# Design review: a minibinder for a Mailhella flavodoxin family protein

The surface under review belongs to a flavodoxin family protein from Mailhella. It brings together the start of the chain, the end of an early helix, nearby strand residues, and a late helix with the loop that follows it.

Target sequence: MRVCVVYSSRTGNTRVVGEHLAGCLQLPLFRVQDASTDYDCFILGFWTWRGGPDEAMASFMRRLYGKSVFFFGTMVAGPDSALAERCAERARALLEKGRCRVLGHFFCRGKMDERQLEKSTHPLTPERMTRIRLASTHPDEYDLRYAERCVCEALFPARSFCSAERGVSAP

Starting binder, 67 residues: QRPPGDRPPIYDARLMLLAWQLQDYRPSDPQGQEILRRLRELMASAGARHREIAREAARVIEEFERQ

Backbone model:
């Protein structure tokens, strides 16, 4: 099984996660513009655009046929949002058109692009400002560690990473 | 909603990825020999702190070299 990490990033949020995963797992890392489809398993990272993967990553996903895929993404709204749910559904749908096996996914918050904020017609409600503030320090160290765990559990489900953290038991 | 700060065993993950990649090669392949080199590095860096990982790496190397 040949495995690689491919990322699409505009402001660096997704690049940070992709670089971390490739570095700690010692996997090849590519920008989406430079990536080959000649791998068996892909760890794909994108920023969110209009409720789905960004256009560059969406285009790459459409070229995958019969591959194993784990995907991750970054968004201001965070991983428990309706946006995250819709984005996961759309990413899965793109990959399933090529009969890819979706192994799992991971989302985390990513910093707001100040340029998008200046162009936005949406009001800066207290709730929106809270989301922007929550996202301003992400991706953080805990996001990166959780991404590692999600990838490992998705790739090797028979291996007990969480419950067998080398003799550590939950209280 | 954030998971605990516990780090997944990086040595476990690296070991599993190297073993998974070896499935494509035989001992005569240069790519297989490079992966063995990385397994030996993993075994050395795991050391006494991760003895089970080091032992498993040794078994993976041994099984591959028997082919």
């Amino acid at each position: 099984m040949r495995v690689c990490v491919v990322y699409s990033s505009r402001t660096g949020n997704t690049r940070v996660v992709g670089e971390h995963l490739a570095g700690c797992l010692q996997l090849p890392l590519f920008r989406v513009q430079d990536a080959s489809t000649d791998y068996d398993c892909f760890i794909l990272g994108f920023w969110t655009w209009r409720g789905g993967p960004d256009e560059a990553m969406a285009s790459f996903m459409r070229r995958l046929y019969g591959k194993s895929v784990f995907f991750f993404g970054t968004m201001v709204a965070g991983p428990d949002s309706a946006l995250a749910e819709r984005c996961a559904e759309r990413a899965r749908a793109l990959l399933e058109k090529g009969r890819c096996r979706v192994l799992g996914h991971f989302f985390c918050r990513g910093k707001m692009d100040e340029r998008q904020l200046e162009k936005s017609t949406h009001p800066l409600t207290p709730e929106r400002m809270t989301r922007i503030r929550l996202a301003s320090t992400h991706p953080d160290e805990y996001d990166l560690r959780y991404a590692e765990r999600c990838v490992c559990e998705a790739l090797f489900p028979a291996r007990s990473f969480c419950s067998a953290e080398r003799g550590v038991s939950a209280p | 909603q954030r998971p605990p700060g516990d780090r997944p065993p990086i040595y476990d993950a690296r070991l599993m990825l190297l073993a998974w990649q070896l499935q494509d090669y035989r001992p005569s392949d240069p790519q297989g020999q490079e992966i063995l080199r990385r397994l030996r590095e993993l075994m050395a860096s795991a050391g006494a702190r991760h003895r089970e990982i080091a032992r498993e790496a040794a078994r993976v190397i041994e099984e591959f070299e028997r082919q």

On the target, this surface includes M1 to V3, G23 to L27, D40 and C41, a helical face from E141 to L155, and loop residues from F156 to R166. All structures and binding outcomes here are computed predictions, and none comes from an experiment.

Each candidate applies one or more changes to the baseline, meaning the best design so far. The first baseline is the starting binder, which has three helices and no reliable predicted placement on the target.

## 1. R38N

The complex with the binder bearing R38N is predicted to be looser than with the baseline. The change replaces a long, positive side chain in the binder's second helix with a short, neutral amide. Neither version docks convincingly, so no contacts explain the decline. R38 stays.

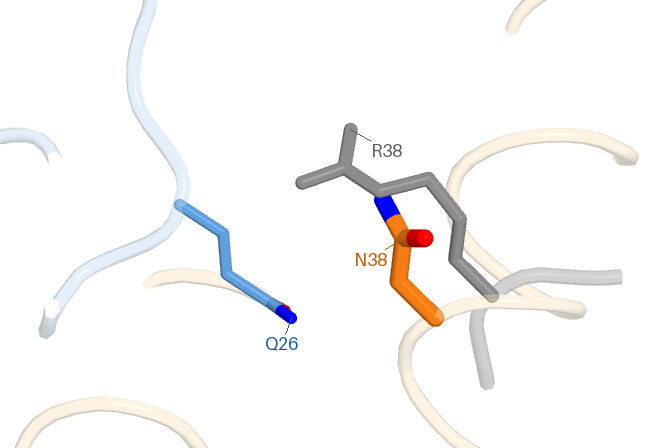
R38N near target Q26, with the old side chain in gray, the new one in orange and the target in blue. Dashes in these pictures mark polar contacts in a single prediction; a bond that most other predictions lack is treated as absent in the text.

## 2. P3Q+R14K

With P3Q+R14K, predicted binding holds about steady against the baseline. This candidate can be placed on the target: K14, in the first helix, lies against target L25 and Q26, while Q3, in the leading loop, finds no lasting partner. Lysine preserves the charge of arginine, which may account for the similar result. Neither change is kept.

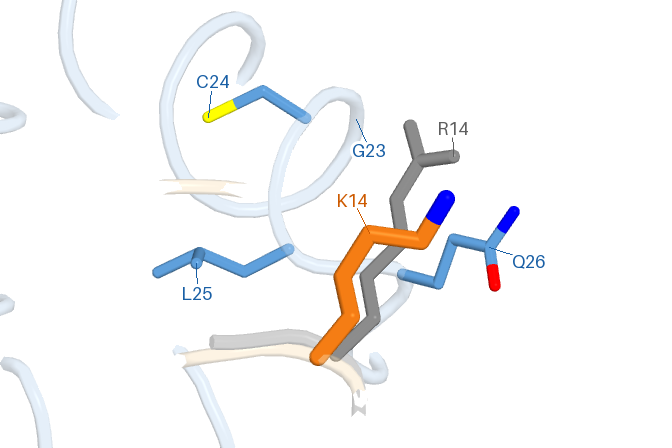
R14K beside target G23, C24, L25 and Q26.

## 3. R7S+P9M

Here R7S+P9M raises predicted binding. Where the baseline has no settled placement, M9 in the first helix now rests on target E148, R149 and C152. Loop residue S7 makes no consistent contact. A flexible, nonpolar methionine plausibly suits the cysteine and the carbon stems of its charged neighbours, although this pair cannot assign the credit. Both changes enter the baseline.

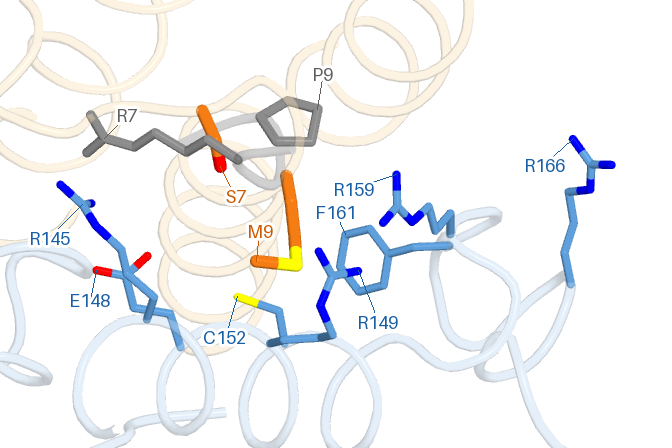
R7S+P9M with target residues including R145, E148, R149 and C152.

## 4. M9A

Next is M9A, and expected affinity for the target worsens. Alanine cuts away most of the side chain that meets target E148, R149 and C152, and the binder's placement becomes uncertain again. Because S7 is still present, this suggests that the methionine itself contributes, beyond any benefit of removing proline. M9 stays.

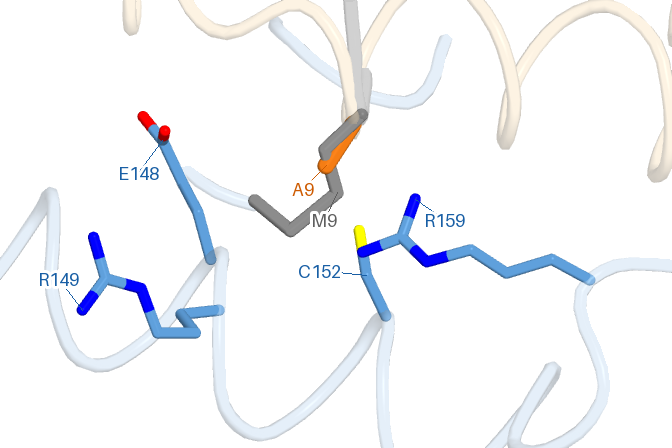
M9A facing target E148, R149, C152 and R159.

## 5. A13K

The binder bearing A13K is predicted to form a much looser complex than the baseline does. A13, in the first helix, sits against target F156, whereas the lysine variant has no dependable placement. A long, charged side chain probably cannot fit where a methyl group meets the aromatic ring. A13 is retained.

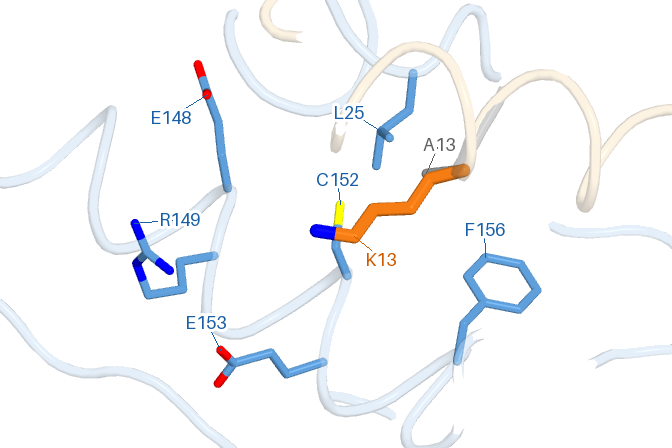
A13K laid onto the baseline pose, among target L25, C152, E153 and F156.

## 6. I10H+W20F

With I10H+W20F, modelled binding deteriorates sharply. Both positions lie in the first helix. In the baseline, I10 touches target C24 and E148, while W20 covers target M1, V3, F156 and F161 and shares a backbone hydrogen bond with M1.

The candidate no longer docks reliably. A more polar residue at 10 or a smaller ring at 20 could weaken nonpolar packing, but their effects cannot be separated. Both are dropped.

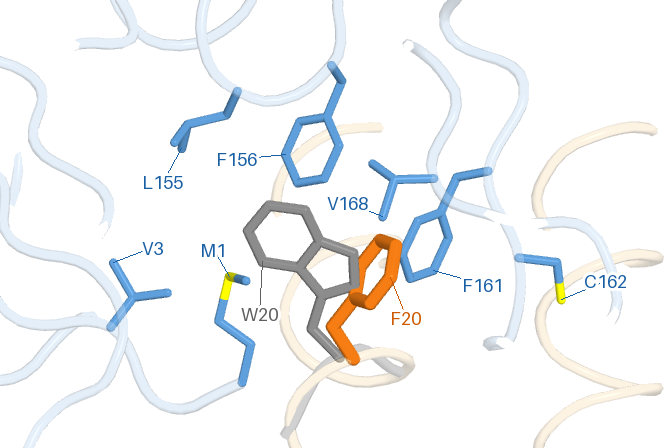
W20F laid onto the baseline pose, near target M1, V3, F156 and F161.

## 7. M16L

Here M16L strengthens computed binding. In the middle of the first helix, methionine contacts target F156 and F161, and leucine contacts F156 and R159. Leucine keeps the position nonpolar while being less flexible and well suited to a helix, so it may seat against F156 at a lower cost. L16 joins the baseline.

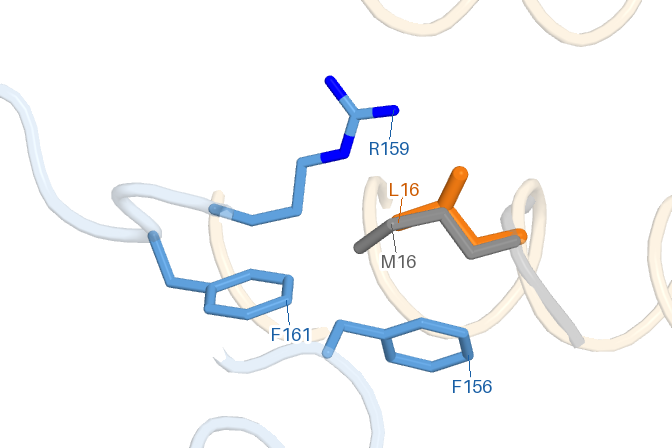
M16L against target F156, R159 and F161.

## 8. M9L

For M9L, predicted affinity falls. M9 spans target E148, R149, C152 and F161, but leucine reaches only R149 and C152, perhaps because it is shorter and branched.

The binder also moves. Its A13, W20 and E56 gain contacts with target C152, A164 and F161 respectively, while W20 leaves target L155 and E56 loses its salt bridge to target R159. The baseline keeps M9.

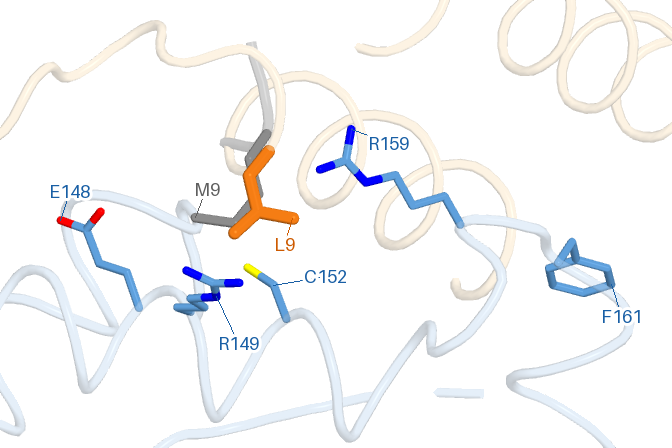
M9L with target E148, R149, C152, R159 and F161.

## 9. M9K+R38S

The complex formed with M9K+R38S is expected to be far looser than the baseline's. Of methionine's partners, K9 packs only against target F161, and it brings a positive charge close to target R149. S38 gives up the arginine's glancing contact with target Q26.

The binder repositions, and its D12 gains a salt bridge to target R159. Repulsion and lost packing at position 9 are plausible causes, though R38S may contribute. Neither change is carried forward.

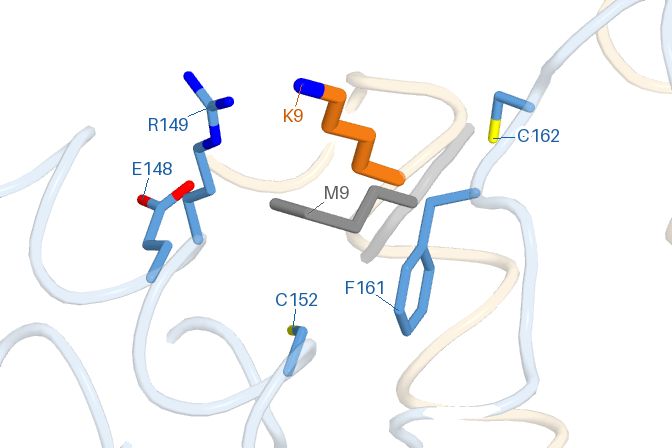
M9K near target E148, R149, C152, F161 and C162.

## 10. M9E+D12S

With M9E+D12S, predicted binding deteriorates relative to the baseline. E9 leaves the target helix for F161 and C162, close to the like charge of target E165. Also in the first helix, S12 settles against target F161, which D12 only grazes.

Glutamate might seem a natural partner for target R149, but no such salt bridge appears. Position 9 seems better served by nonpolar packing, although the second change clouds that reading. The baseline stands.

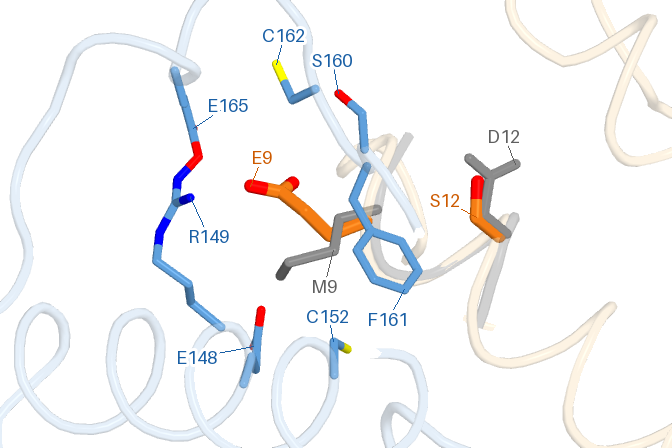
M9E+D12S with target residues including R149, F161, C162 and E165.

## 11. E56D

Here E56D keeps modelled binding about steady. From the binder's third helix, either acid forms a salt bridge with target R159. The long, mobile arginine can presumably adjust to a shorter partner. With no clear gain, E56 stays.

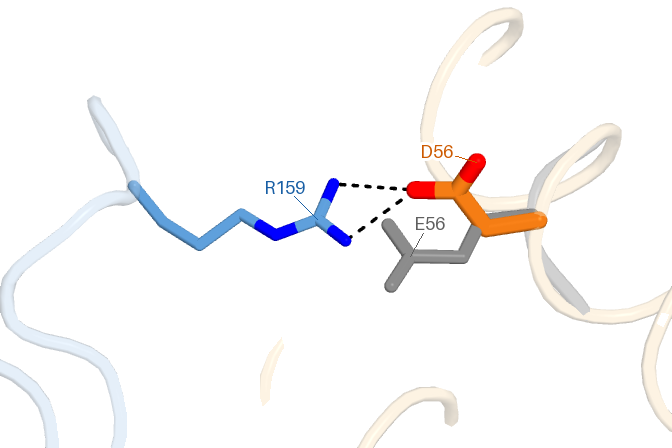
E56D opposite target R159.

## 12. P3T

The next change is P3T, and computed affinity worsens. Neither residue at this loop position holds on to the target, yet the binder shifts. Its D12 pairs with target R159, and its A19 and W20 meet target F161. Meanwhile, M9 loses target F161, W20 loses target L155, and the bridge from E56 to R159 breaks.

Losing proline's rigidity may act indirectly, but local contacts offer no explanation. P3 is retained.

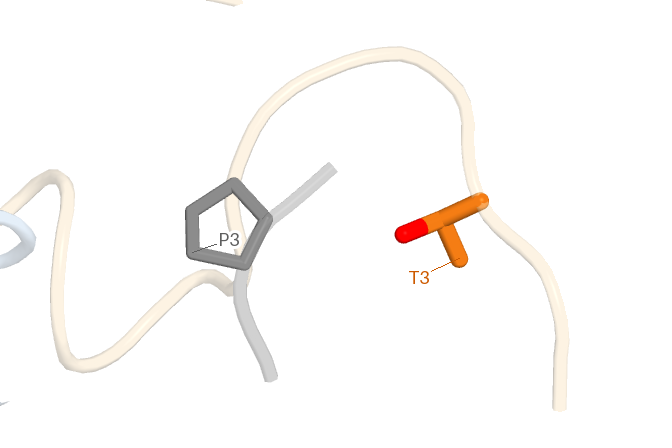
P3T with the baseline binder laid onto the new pose and no target residue near enough to draw.

## 13. M9Y+L17K

The binder bearing M9Y+L17K is predicted to hold the target far more loosely than the baseline. Before the change, first-helix residue L17 nestles among target V3, L25, L27 and F156, and M9 lies across target E148, R149, C152 and F161. Afterwards, no reliable placement emerges.

Burying lysine among nonpolar residues should be costly, and a rigid tyrosine may fit poorly at 9. Either could be responsible, and both are discarded.

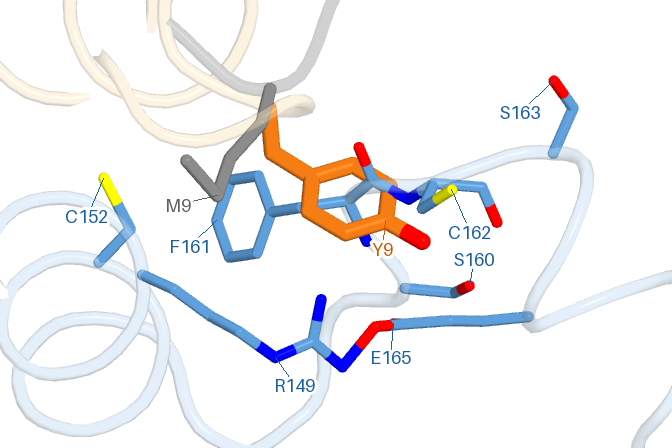
M9Y laid onto the baseline pose, near target R149, C152, F161 and C162.

## 14. M9L+E65L

With M9L+E65L, expected binding declines. L9 touches target R149, C152 and R159 but lacks methionine's contacts with E148 and F161. Position 65, in the third helix, has no stable target partner in either form.

As with M9L alone, the binder moves: A13 gains target C152, W20 loses target L155, and E56 loses its bridge to target R159. The resemblance points to M9L as the likely cause. Neither change is kept.

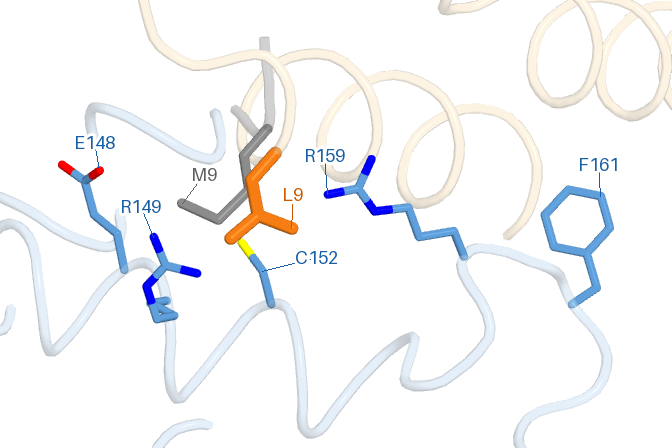
M9L among target E148, R149, C152, R159 and F161.

## 15. R2P+H50N

Here R2P+H50N raises predicted binding. Both positions are in loops, and neither engages the target steadily before or after. Elsewhere, binder D12 gains packing and a salt bridge with target R159, binder R38 hydrogen bonds to the backbone of target Q26, and W20 loses target L155.

Altered loop shape or reduced positive charge may help indirectly. The D12 bridge is no guarantee by itself, since it also appears in candidates 9 and 12. Both changes enter the baseline, with their shares unresolved.

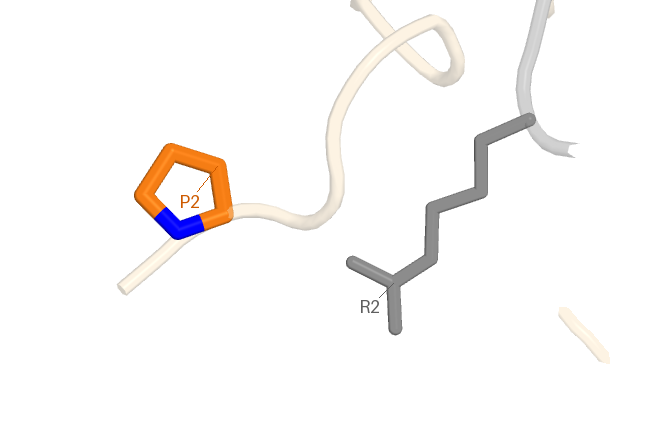
R2P with the earlier binder laid onto the new pose and no target residue within drawing range.

## 16. I53K

For I53K, predicted affinity improves. Isoleucine at this third-helix position has no persistent target contact, while lysine lies near target R159. Neighbouring positive charges would normally repel, so the contacts do not explain the gain. One possibility is that a polar side chain suits the binder's own surface better. K53 is carried forward.

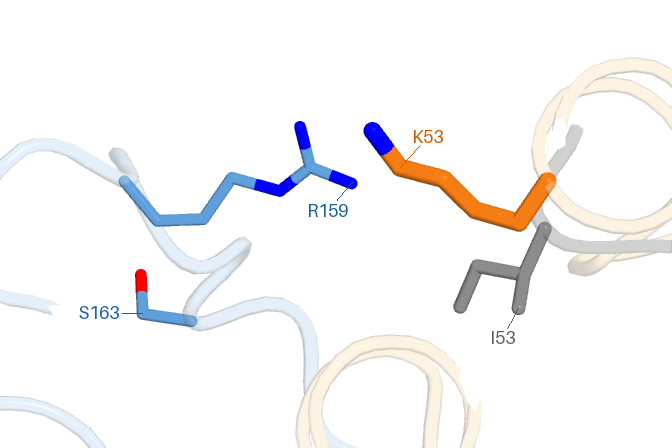
I53K near target R159 and S163.

## 17. W20Y

The modelled complex with W20Y is likely no different in strength from the baseline's. Tryptophan contacts target M1, V3, C41 and F156. Tyrosine packs only against F156 but preserves the backbone hydrogen bond to M1. That bond and an aromatic ring beside F156 may supply most of what this position needs. W20 stays.

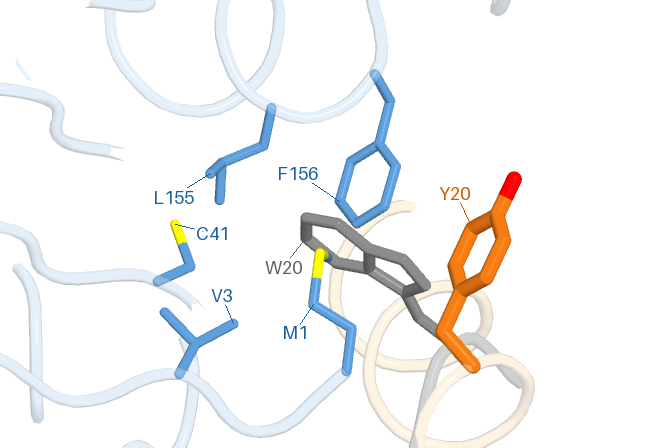
W20Y with target M1, V3, C41, L155 and F156.

## 18. L15I+A48P

With L15I+A48P, computed binding deteriorates greatly. L15, in the first helix, only brushes target R159, and I15 has no regular contact. Neither does loop position 48, before or after. The binder nevertheless shifts, separating M9 from target F161 and costing D12 its packing and salt bridge with R159.

The damage is probably structural: isoleucine favors helices less than leucine does, and proline may redirect the loop. Their effects are not separated, and both are dropped.

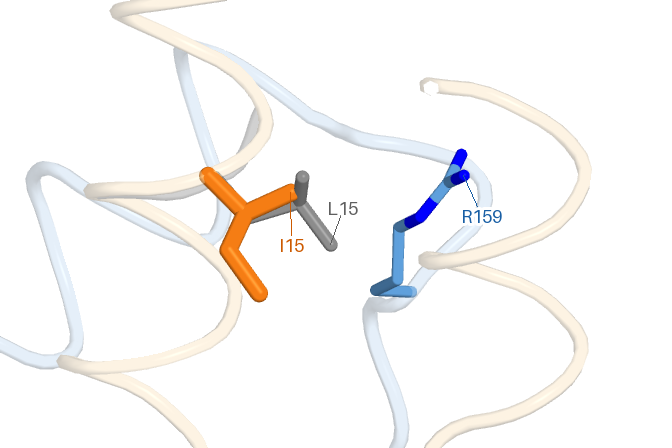
L15I beside target R159.

## The resulting design

The best design is candidate 16, which carries R2P+R7S+P9M+M16L+H50N+I53K. It is predicted to bind far better than the starting binder, with a confidently modelled interface.

Final sequence: QPPPGDSPMIYDARLLLLAWQLQDYRPSDPQGQEILRRLRELMASAGARNREKAREAARVIEEFERQ

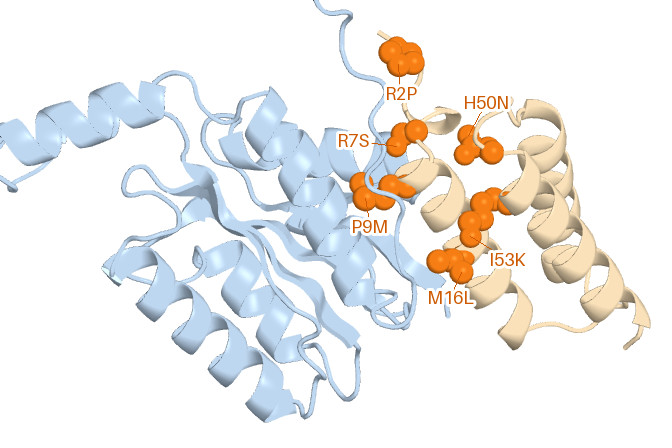
The whole final complex, with the target in pale blue, the binder in pale orange and side chains that differ from the start as orange spheres.

## What this target wants from a binder

The predictions favor a nonpolar face along the binder's first helix. At position 9 they prefer methionine, which reaches target E148, R149, C152 and F161 and outperforms both alanine and leucine. Beside it, I10 covers target C24 and E148. Around target F156, the favored arrangement is a small residue at 13, leucines at 16 and 17, and tryptophan or tyrosine at 20, with its backbone bonded to target M1. The case for I10 and L17 rests on contacts and paired changes only.

Polar contacts border this face. Binder D12 and E56 form salt bridges with target R159, and aspartate serves about equally at 56. Binder R14, D24 and R38 hydrogen bond to the target backbone at C24, M1 and Q26 respectively. Lysine is preferred to isoleucine at 53, for reasons that remain unclear.

The predictions argue against lysine at 13 and, less directly, against charges at 9 or 17. They also counsel care outside the main contacts, since P3T and L15I+A48P each shift the binder and weaken modelled binding from positions with little or no hold on the target.